The target is a DUF6527 family protein from Alphaproteobacteria.

Target sequence: MRYQLTEIERFPAQIEPGVLYYSQEFKMCAHRCACGCGDVIQLPVDNQNYRITVGAKGVTLRPSIGNWNVCDAHYYITDGGVEWMPTWSAEQVAAGRAAEDARRDNYYARKATWSKRIKLWLVSLLSWFRRG

Starting antibody Fv, with its heavy (H:) and light (L:) chains each numbered sequentially: VH: QVQLQQSAAELARPGASVKMSCKASGYTFTRYVMHWIKQRPGQGLEWIGYINPNSGPTEYNQKFRDKTTLTADKSSSTAYMQLSSLTSEDSAVYYCARNGGYSRSLAYWGQGTLVTVSA VL: QAVVTQESALTTSPGETVTLTCRSSTGPEPVLIYANWVQEKPDHLFTGLIGGTSNRFPGVPARFSGSLIGDKAALTITGAQTEDEAIYFCALIFFNIYVFGGGTKLTVL

In silico complex, binder last:
Amino acid sequence: MRYQLTEIERFPAQIEPGVLYYSQEFKMCAHRCACGCGDVIQLPVDNQNYRITVGAKGVTLRPSIGNWNVCDAHYYITDGGVEWMPTWSAEQVAAGRAAEDARRDNYYARKATWSKRIKLWLVSLLSWFRRG
Amino acid sequence: QVQLQQSAAELARPGASVKMSCKASGYTFTRYVMHWIKQRPGQGLEWIGYINPNSGPTEYNQKFRDKTTLTADKSSSTAYMQLSSLTSEDSAVYYCARNGGYSRSLAYWGQGTLVTVSA
Amino acid sequence: QAVVTQESALTTSPGETVTLTCRSSTGPEPVLIYANWVQEKPDHLFTGLIGGTSNRFPGVPARFSGSLIGDKAALTITGAQTEDEAIYFCALIFFNIYVFGGGTKLTVL
């Protein structure tokens, strides 16, 4: 299975196999699981989470993907190809779950901070209009 | 036909533990994730977590992480949920639900297990 | 944790088209890609209808369809039937975490 990167504004309702979709607005990517189970895997993209790089040979996504929601697939996407990893040990499952929790919490913490900044700006703007 | 048969209603005292079961039939048990959901009277649904019965990975809603333990027995095609340190807030109907295969989903539901916690 | 919001109640008539909506308190998010719709009938009879925002599960009547409308996930019943009177829950998936809406009571008169 190979993946091509496609940038989009909004994710389509049907995710095509072999396509890694990226939204800069949401800082998120999505792709169908490499094992063929049909699950769509959603990952946060930034310097503290998953990173997408594009080289001459294709798209690379780091770190690895573990799909516990549907199957036991564990792989990297490297230069458009799939690098399969060994099945998870109990220790690796625990570490992977903790990392996913941290990525999710980080993603929403950043959005909450941005939201607060916008609300403070709007309050300031409204105060300005009332004065003037 | 996919069928999820849940264990009988439980009556328990505060501070006790209960363990309920969800027996699966009509499909290959290890190929699908099993979810657990809580429904209190007059309240909506709360997602508790899931177990992947093939290799044992679990994911929990943070609210339930210290309350619940999810396990599975491949040989009997049965998923289990244990609730610990019961309080009246744990009185609810608890459901198991299997994913739909192609997506993260709650496709097939058990009939529910009523848990009543009273002094 | 995000709050998922649904209409509390809707009324329709047999043969009409009705649309139920579902949105996240965190705004228009990719989590809507994975909206799930579940039907509850008396007594606690739960049936999954749709996963992945638009994919009907086997055996679900074709009158049920899922979509995105603006910043909301939507369940549309085209040609509602009296047996469609039920409570409809959506669940949005925030990475690996499912969050249910409060449910919409659909009355078919």
């Amino acid at each position: 299975m190979r993946y091509q990167l496609t940038e989009i504004e909004r994710f389509p309702a049907q995710i095509e196999p072999g396509v890694l979709y990226y939204s800069q607005e949401f800082k998120m990517c999505a792709h169908r699981c490499a094992c063929g189970c049909g699950d769509v895997i959603q990952l946060p993209v930034d310097n503290q989470n998953y990173r997408i790089t594009v080289g001459a040979k294709g798209v690379t996504l780091r770190p690895s993907i573990g799909n516990w929601n549907v199957c036991d697939a564990h792989y990297y996407i490297t230069d458009g190809g799939v690098e399969w990893m060994p099945t998870w040990s109990a220790e690796q499952v625990a570490a992977g779950r903790a990392a996913e929790d941290a990525r999710r919490d980080n993603y929403y913490a950043r959005k909450a901070t941005w939201s607060k900044r916008i609300k403070l700006w709007l309050v300031s703007l409204l105060s300005w209009f009332r004065r003037g | 036909q996919v069928q999820l048969q849940q264990s009988a209603a439980e009556l328990a005292r505060p501070g006790a533990s209960v363990k309920m079961s969800c027996k699966a039939s009509g499909y290959t048990f290890t190929r699908y994730v099993m979810h657990w959901i809580k429904q209190r009277p007059g309240q909506g649904l709360e997602w508790i977590g899931y177990i992947n019965p093939n290799s044992g990975p679990t994911e929990y809603n943070q609210k339930f992480r210290d309350k619940t333990t999810l396990t599975a027995d491949k040989s009997s095609s049965t998923a289990y949920m244990q609730l610990s340190s019961l309080t009246s807030e744990d009185s609810a109907v608890y459901y198991c639900a299997r994913n739909g295969g192609y997506s993260r989903s709650l496709a097939y539901w058990g009939q529910g297990t009523l848990v009543t916690v009273s002094a | 944790q995000a709050v998922v919001t649904q209409e509390s109640a809707l009324t329709t008539s047999p043969g009409e088209t009705v649309t139920l909506t579902c949105r996240s308190s965190t705004g228009p998010e990719p989590v809507l890609i994975y909206a799930n719709w579940v039907q509850e009938k008396p007594d606690h009879l739960f049936t999954g209808l749709i996963g992945g925002t638009s994919n009907r599960f086997p055996g679900v009547p074709a009158r049920f369809s899922g979509s995105l409308i603006g910043d909301k996930a939507a369940l549309t019943i085209t040609g509602a039937q009296t047996e469609d009177e039920a409570i409809y829950f959506c669940a949005l998936i925030f990475f690996n975490i499912y969050v249910f809406g409060g449910g919409t009571k659909l009355t078919v008169l």

All structures here, and the effects of every sequence change, are computed predictions rather than measurements.

## Candidate 1

Should we expect P to A at position L:28 to leave binding intact, or change it? The prediction leaves it intact, so the starting design remains the running best. This CDR-L1 proline only grazes the target's R10 and F26, and alanine still grazes F26, so the ring probably contributes little.

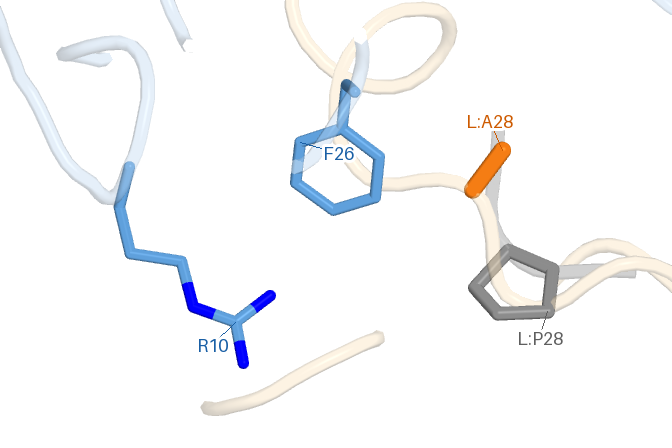
P to A at L:28 beside the target's R10 and F26, with the old side chain gray, the new one orange and target residues blue. These views use one predicted model apiece and draw its polar contacts as dashes; a bond that most other predictions lack is treated as absent in the text.

## Candidate 2

Is it true that R to Q at position H:104, with N to L at position L:96, would boost predicted affinity? No, it falls sharply, and the pair is dropped. H:R104 in CDR-H3 forms a salt bridge with the target's D39 and packs against N69, while L:N96 in CDR-L3 hydrogen bonds to the target's N69 and E100. Glutamine lacks the charge and leucine the polar group, but with no reliable pose for this candidate, the blame cannot be divided.

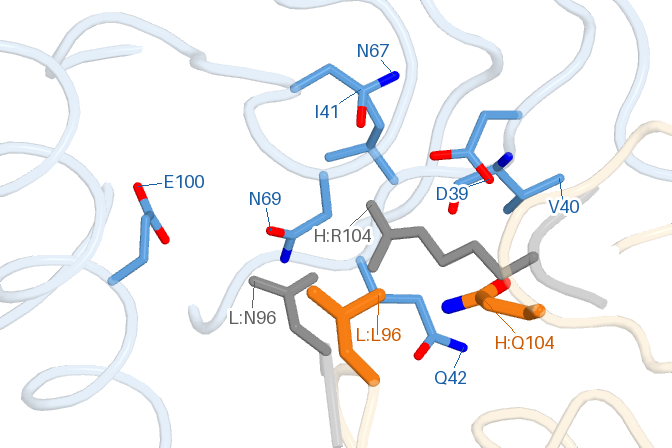
R to Q at H:104 and N to L at L:96, with target residues including D39, N69 and E100.

## Candidate 3

Following R to I at position H:104 alone, how does the binder compare with the running best? It is predicted to bind far worse and is discarded. Again no dependable pose emerges. Neither isoleucine nor glutamine can pair with the target's D39 as arginine does, suggesting that a long, positive side chain anchors this loop.

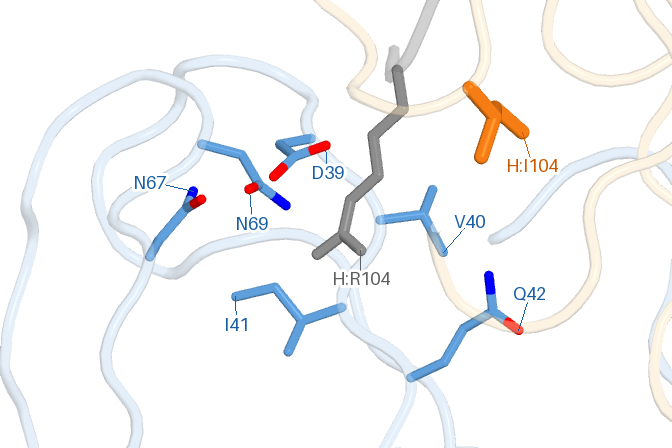
R to I at H:104, with target residues including D39 and N69.

## Candidate 4

Is the interaction likely to be reinforced by P to I at position H:57 and Y to Q at position L:34? Yes, it is predicted to strengthen, and this becomes the running best. In CDR-H2, isoleucine keeps proline's packing on the target's W68 and V93 and adds A90, plausibly filling this hydrophobic patch better. In CDR-L1, glutamine still rests on the target's V40 but gives up tyrosine's hydrogen bond to that backbone and its packing on Q42. H:E59 also gains a salt bridge with the target's R97. Neither substitution can be credited alone.

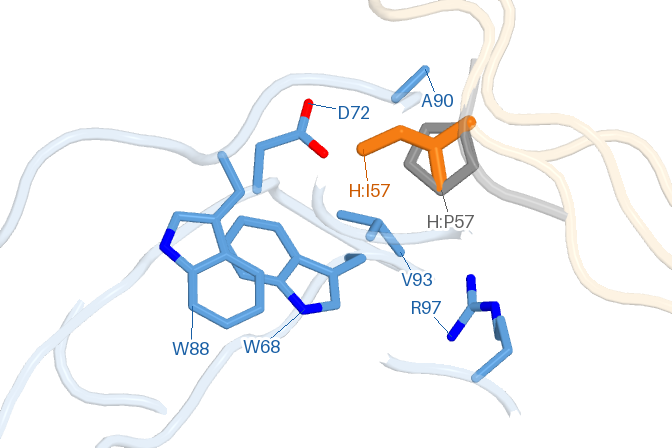
P to I at H:57, with target residues including W68, A90 and V93.

## Candidate 5

Would Y to G at position H:102 preserve predicted binding, or alter it? It alters it for the better, giving a new running best. Both residues make a backbone-to-backbone hydrogen bond from CDR-H3 to the target's D39, so the aromatic ring appears dispensable. Glycine may let the loop settle more easily, though the contacts do not explain the gain.

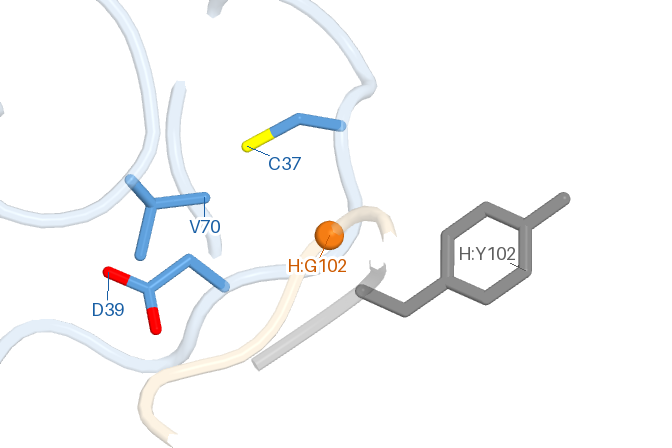
Y to G at H:102 near the target's C37, D39 and V70.

## Candidate 6

True or false: I to S at position H:57, P to V at position L:30 and I to E at position L:97 would raise predicted affinity? False, it drops steeply, and none is kept. Serine abandons the target's W68, A90 and V93 and merely brushes R97. Valine keeps the target's F11 but loses proline's packing on F26 and M28 and its backbone hydrogen bond to Q42. Glutamate turns packing against the target's R104 into a salt bridge, which seems too little to offset the lost hydrophobic contact.

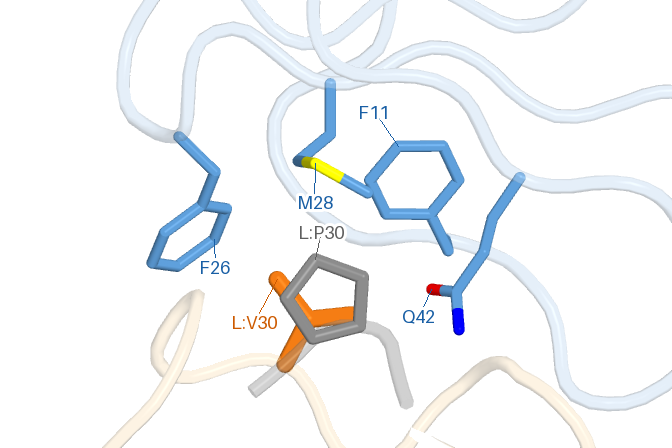
P to V at L:30 beside the target's F11, F26, M28 and Q42.

## Candidate 7

After G to P at position H:102 and E to R at position L:29, how does the binder fare? Its predicted binding is weaker than the running best's, so both are dropped. Proline retains the backbone bond to the target's D39 but may stiffen the loop. Arginine forfeits glutamate's salt bridge with the target's K111, which it could repel, and neighboring L:P30 comes off the target's F26 and M28. Either substitution could be responsible.

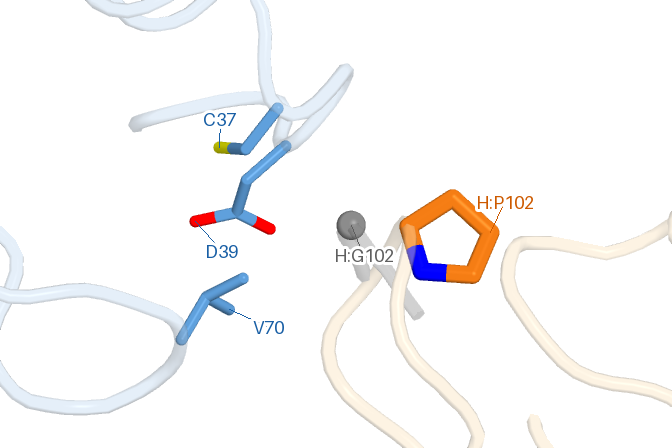
G to P at H:102 near the target's C37, D39 and V70.

## Candidate 8

Are I to L at position H:57, S to Q at position H:103 and F to W at position L:94 likely to reinforce the interaction? No, they are predicted to undermine it and are set aside. The pose shifts, with leucine lying on the target's A94 and R97 instead of W68, A90 and V93. Glutamine, like serine, only skims the target around D39, and tryptophan packs on the target's Y108 as phenylalanine does. Shape may matter at H:57 as well as hydrophobicity, though that substitution is not isolated.

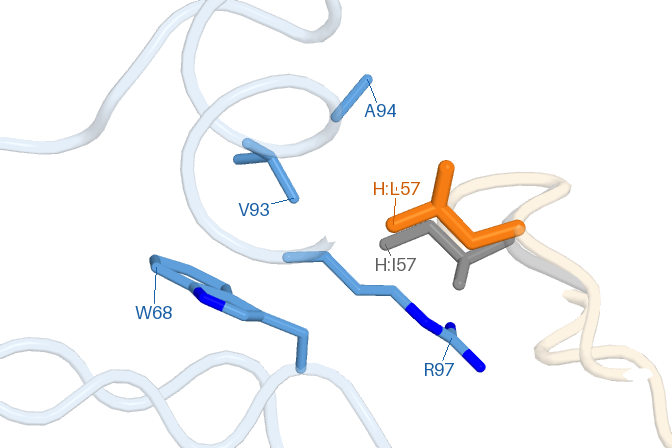
I to L at H:57, with the old binder laid onto the new pose, near the target's W68, V93, A94 and R97.

## Candidate 9

Should we expect N to A at position H:99 to leave binding intact? No, predicted binding worsens, and asparagine stays. This CDR-H3 residue only lightly touches the target's N69 and V70, and alanine makes no stable contact. Yet H:Y50 loses its packing on the target's W68, and H:N54 its hydrogen bond to D72, so the asparagine may help position the surrounding loops.

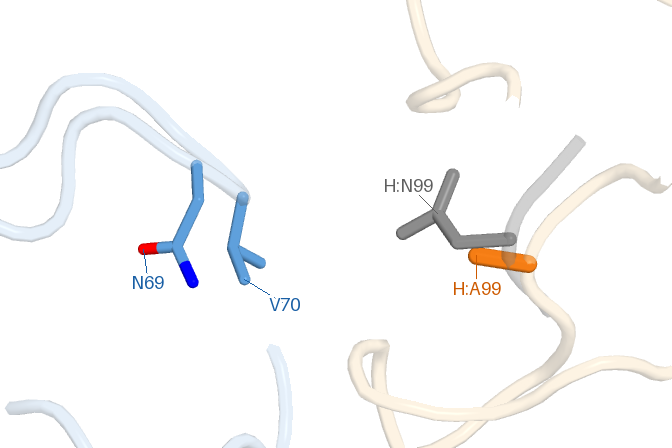
N to A at H:99 beside the target's N69 and V70.

## Candidate 10

Is it true that I to V at position L:93 would boost affinity? No, predicted affinity stays level, and the running best stands. Both side chains in CDR-L3 scarcely reach the target's Q42, so removing a methyl group probably costs little.

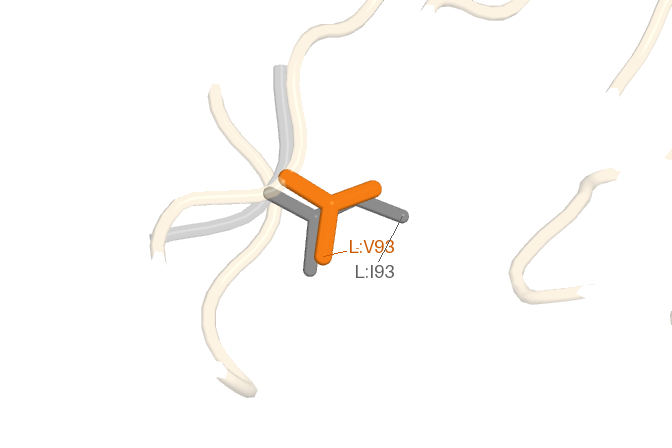
I to V at L:93, with no target residue close enough to be drawn.

## Candidate 11

Following G to V at position H:56, G to D at position H:102 and S to K at position H:103, how does the binder compare? It is predicted to bind comparably, and the running best is unchanged. Valine loses glycine's faint touch on the target's A90, and aspartate loses the backbone bond to D39. Lysine reaches further than serine, packing on the target's C37, D39 and V70, so gains and losses may cancel.

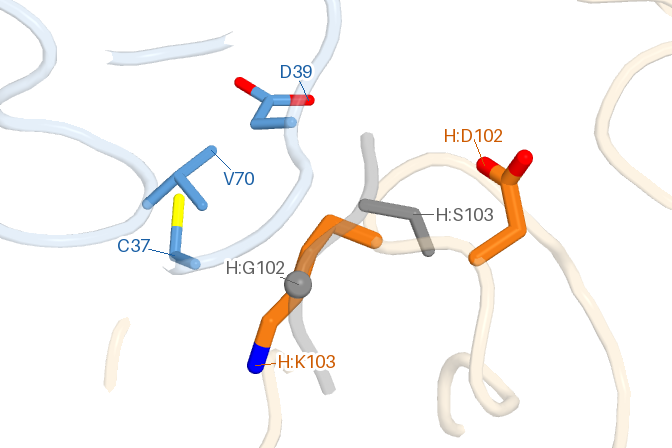
S to K at H:103 and G to D at H:102 near the target's C37, D39 and V70.

## Candidate 12

Is the interaction likely to be strengthened by S to N at position H:55 and E to V at position L:29? No, the prediction leaves it about as it is, and neither is adopted. Asparagine hydrogen bonds to the target's D72, which serine only brushes, while valine gives up the salt bridge with K111. Either these offset each other or neither matters much.

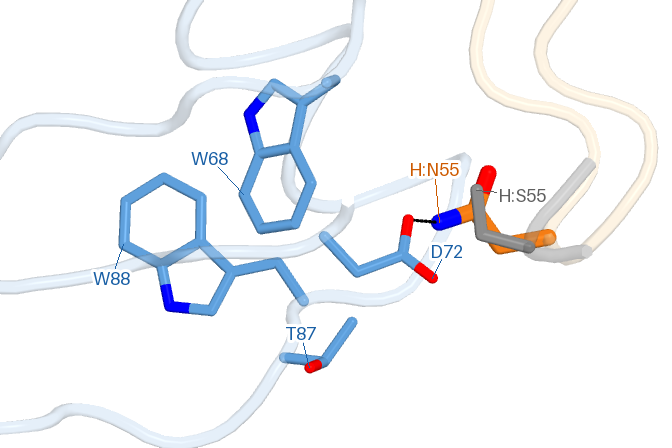
S to N at H:55, with target residues including W68 and D72.

## Candidate 13

Would V to I at position H:33 and N to H at position H:52 preserve predicted binding, or change it? They change it for the worse and are dropped. In CDR-H1, isoleucine packs on the target's N69 as valine does. In CDR-H2, histidine loses asparagine's hydrogen bonds to the target's D72 and W68 backbone, and H:N54 also lets go of D72. A ring fitting poorly in place of a compact amide is a plausible cause, though the added bulk at H:33 may contribute.

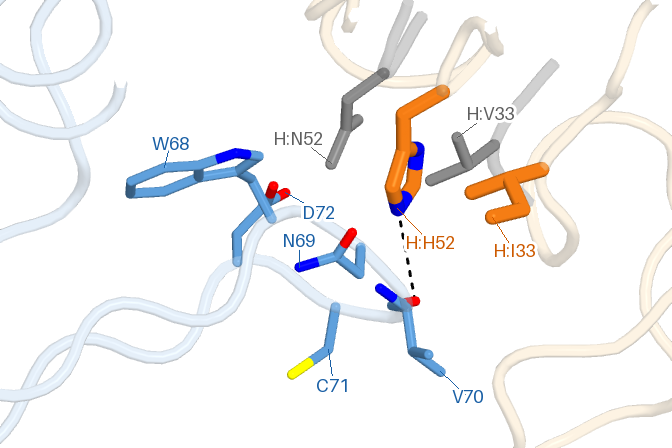
N to H at H:52 and V to I at H:33 along the target's W68 to D72.

## Candidate 14

True or false: P to V at position L:30 with Q to N at position L:34 would raise predicted affinity? False, it holds steady, and the running best stays. Valine keeps the target's M28 and the backbone bond to Q42 but leaves F11 and F26. The shorter asparagine loses glutamine's hydrogen bond to the target's Q42. Since valine is tolerated here, it probably does not explain candidate 6 by itself.

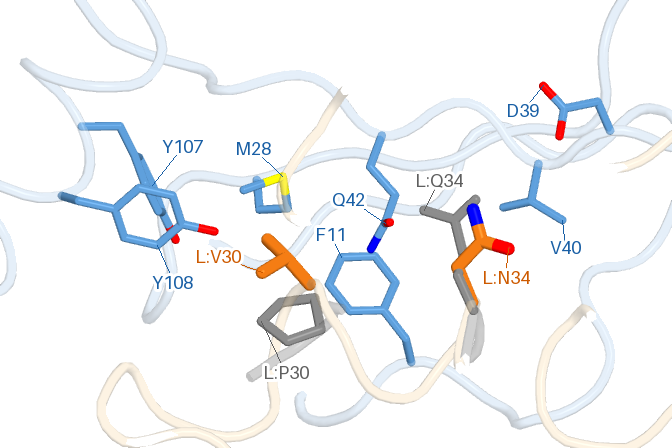
P to V at L:30 and Q to N at L:34, with target residues including M28, V40 and Q42.

## Candidate 15

With P to A at position L:28, now made in the current running best, how does the binder compare? Predicted binding is about the same, so proline stays. Either residue only skirts the target's F26 and K111, consistent with a peripheral position.

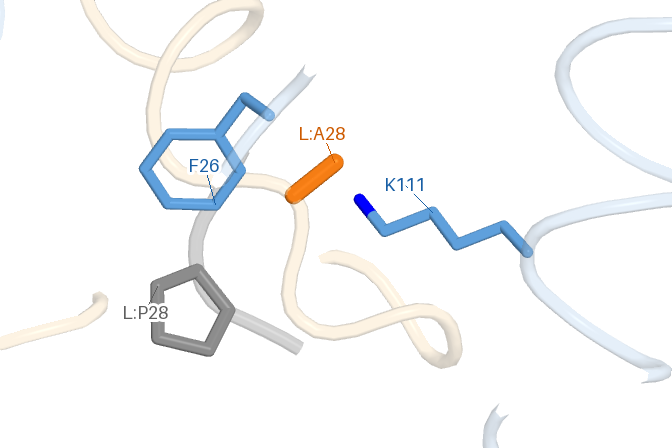
P to A at L:28 near the target's F26 and K111.

## Candidate 16

Is V to L at position L:31 likely to reinforce the interaction? No, it is predicted to make little difference and is not kept. Valine in CDR-L1 grazes the target's Q42 and Y108, whereas leucine packs on M28. An added hydrophobic contact need not bring a gain.

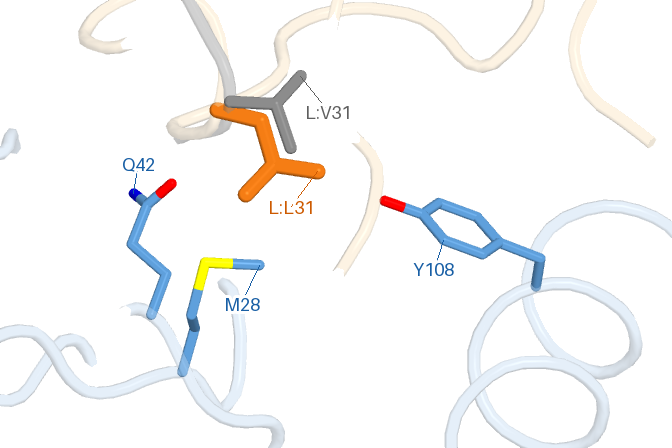
V to L at L:31 near the target's M28, Q42 and Y108.

## Candidate 17

Should we expect V to A at position H:33, P to A at position L:28 and I to V at position L:93 to leave binding intact, or change it? They improve predicted binding, and this becomes the running best. H:A33 still packs on the target's N69, while L:A28 and L:V93 just brush R10 and Q42 respectively. The pose shifts: H:H35 gains a hydrogen bond to the target's N69, and L:L32 settles on F11 and I15, although H:Y50 loses its hydrogen bond to R97. Both light-chain substitutions are neutral alone, hinting that the smaller H:33 makes room for this arrangement, but it is never tested by itself.

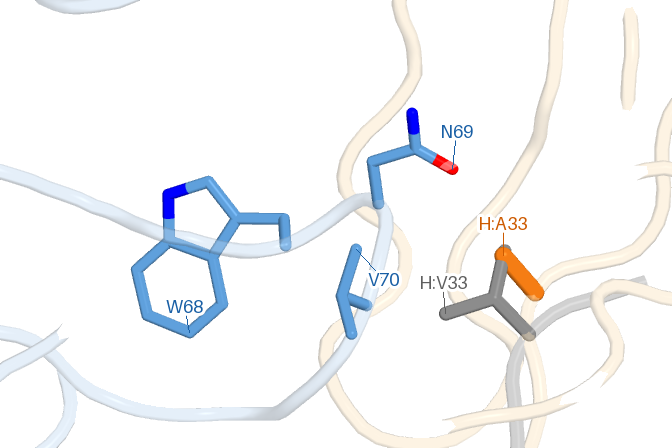
V to A at H:33 beside the target's W68, N69 and V70.

## What the target wants

The best design overall is candidate 17, which carries forward the substitutions of candidates 4 and 5 and is predicted to bind far better than the start.

Final sequence: VH: QVQLQQSAAELARPGASVKMSCKASGYTFTRYAMHWIKQRPGQGLEWIGYINPNSGITEYNQKFRDKTTLTADKSSSTAYMQLSSLTSEDSAVYYCARNGGGSRSLAYWGQGTLVTVSA VL: QAVVTQESALTTSPGETVTLTCRSSTGAEPVLIQANWVQEKPDHLFTGLIGGTSNRFPGVPARFSGSLIGDKAALTITGAQTEDEAIYFCALVFFNIYVFGGGTKLTVL

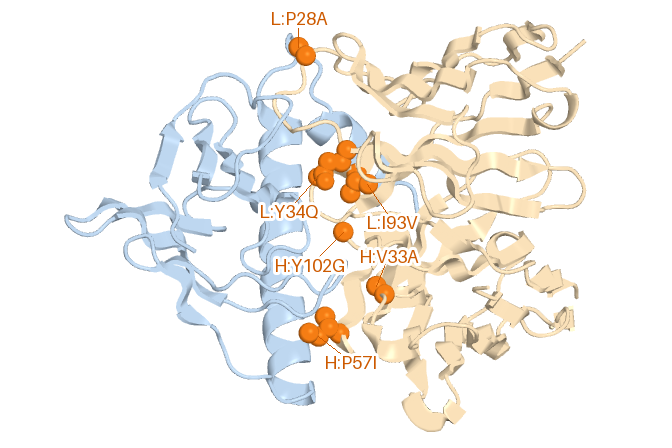
The whole final complex, with the target pale blue, the binder pale orange and side chains that differ from the start as orange spheres.

The predictions favor arginine at H:104 to pair with the target's D39, and glycine at H:102, whose backbone bonds to the same residue. Around the target's loop from W68 to D72, they favor hydrogen-bonding side chains: H:H35, H:N99, L:N96 and L:Y98 meet N69, with a small residue at H:33 alongside, while H:N52 and H:N54 meet D72.

Hydrophobic side chains cover the flanks. H:Y50 and H:I57 lie on the target's W68, the latter reaching V93, and nearby H:E59 pairs with R97. L:L32 covers the target's F11, I15 and V40, and L:F95 covers M28 and Q42 to P44, though neither position is varied. L:28, L:31 and L:93 tolerate the modest changes tried.

The predictions argue most clearly against removing the charge at H:104 or the amide at H:99. Less certainly, because these come in combinations, they disfavor serine or leucine at H:57, histidine at H:52, and proline at H:102 together with arginine at L:29.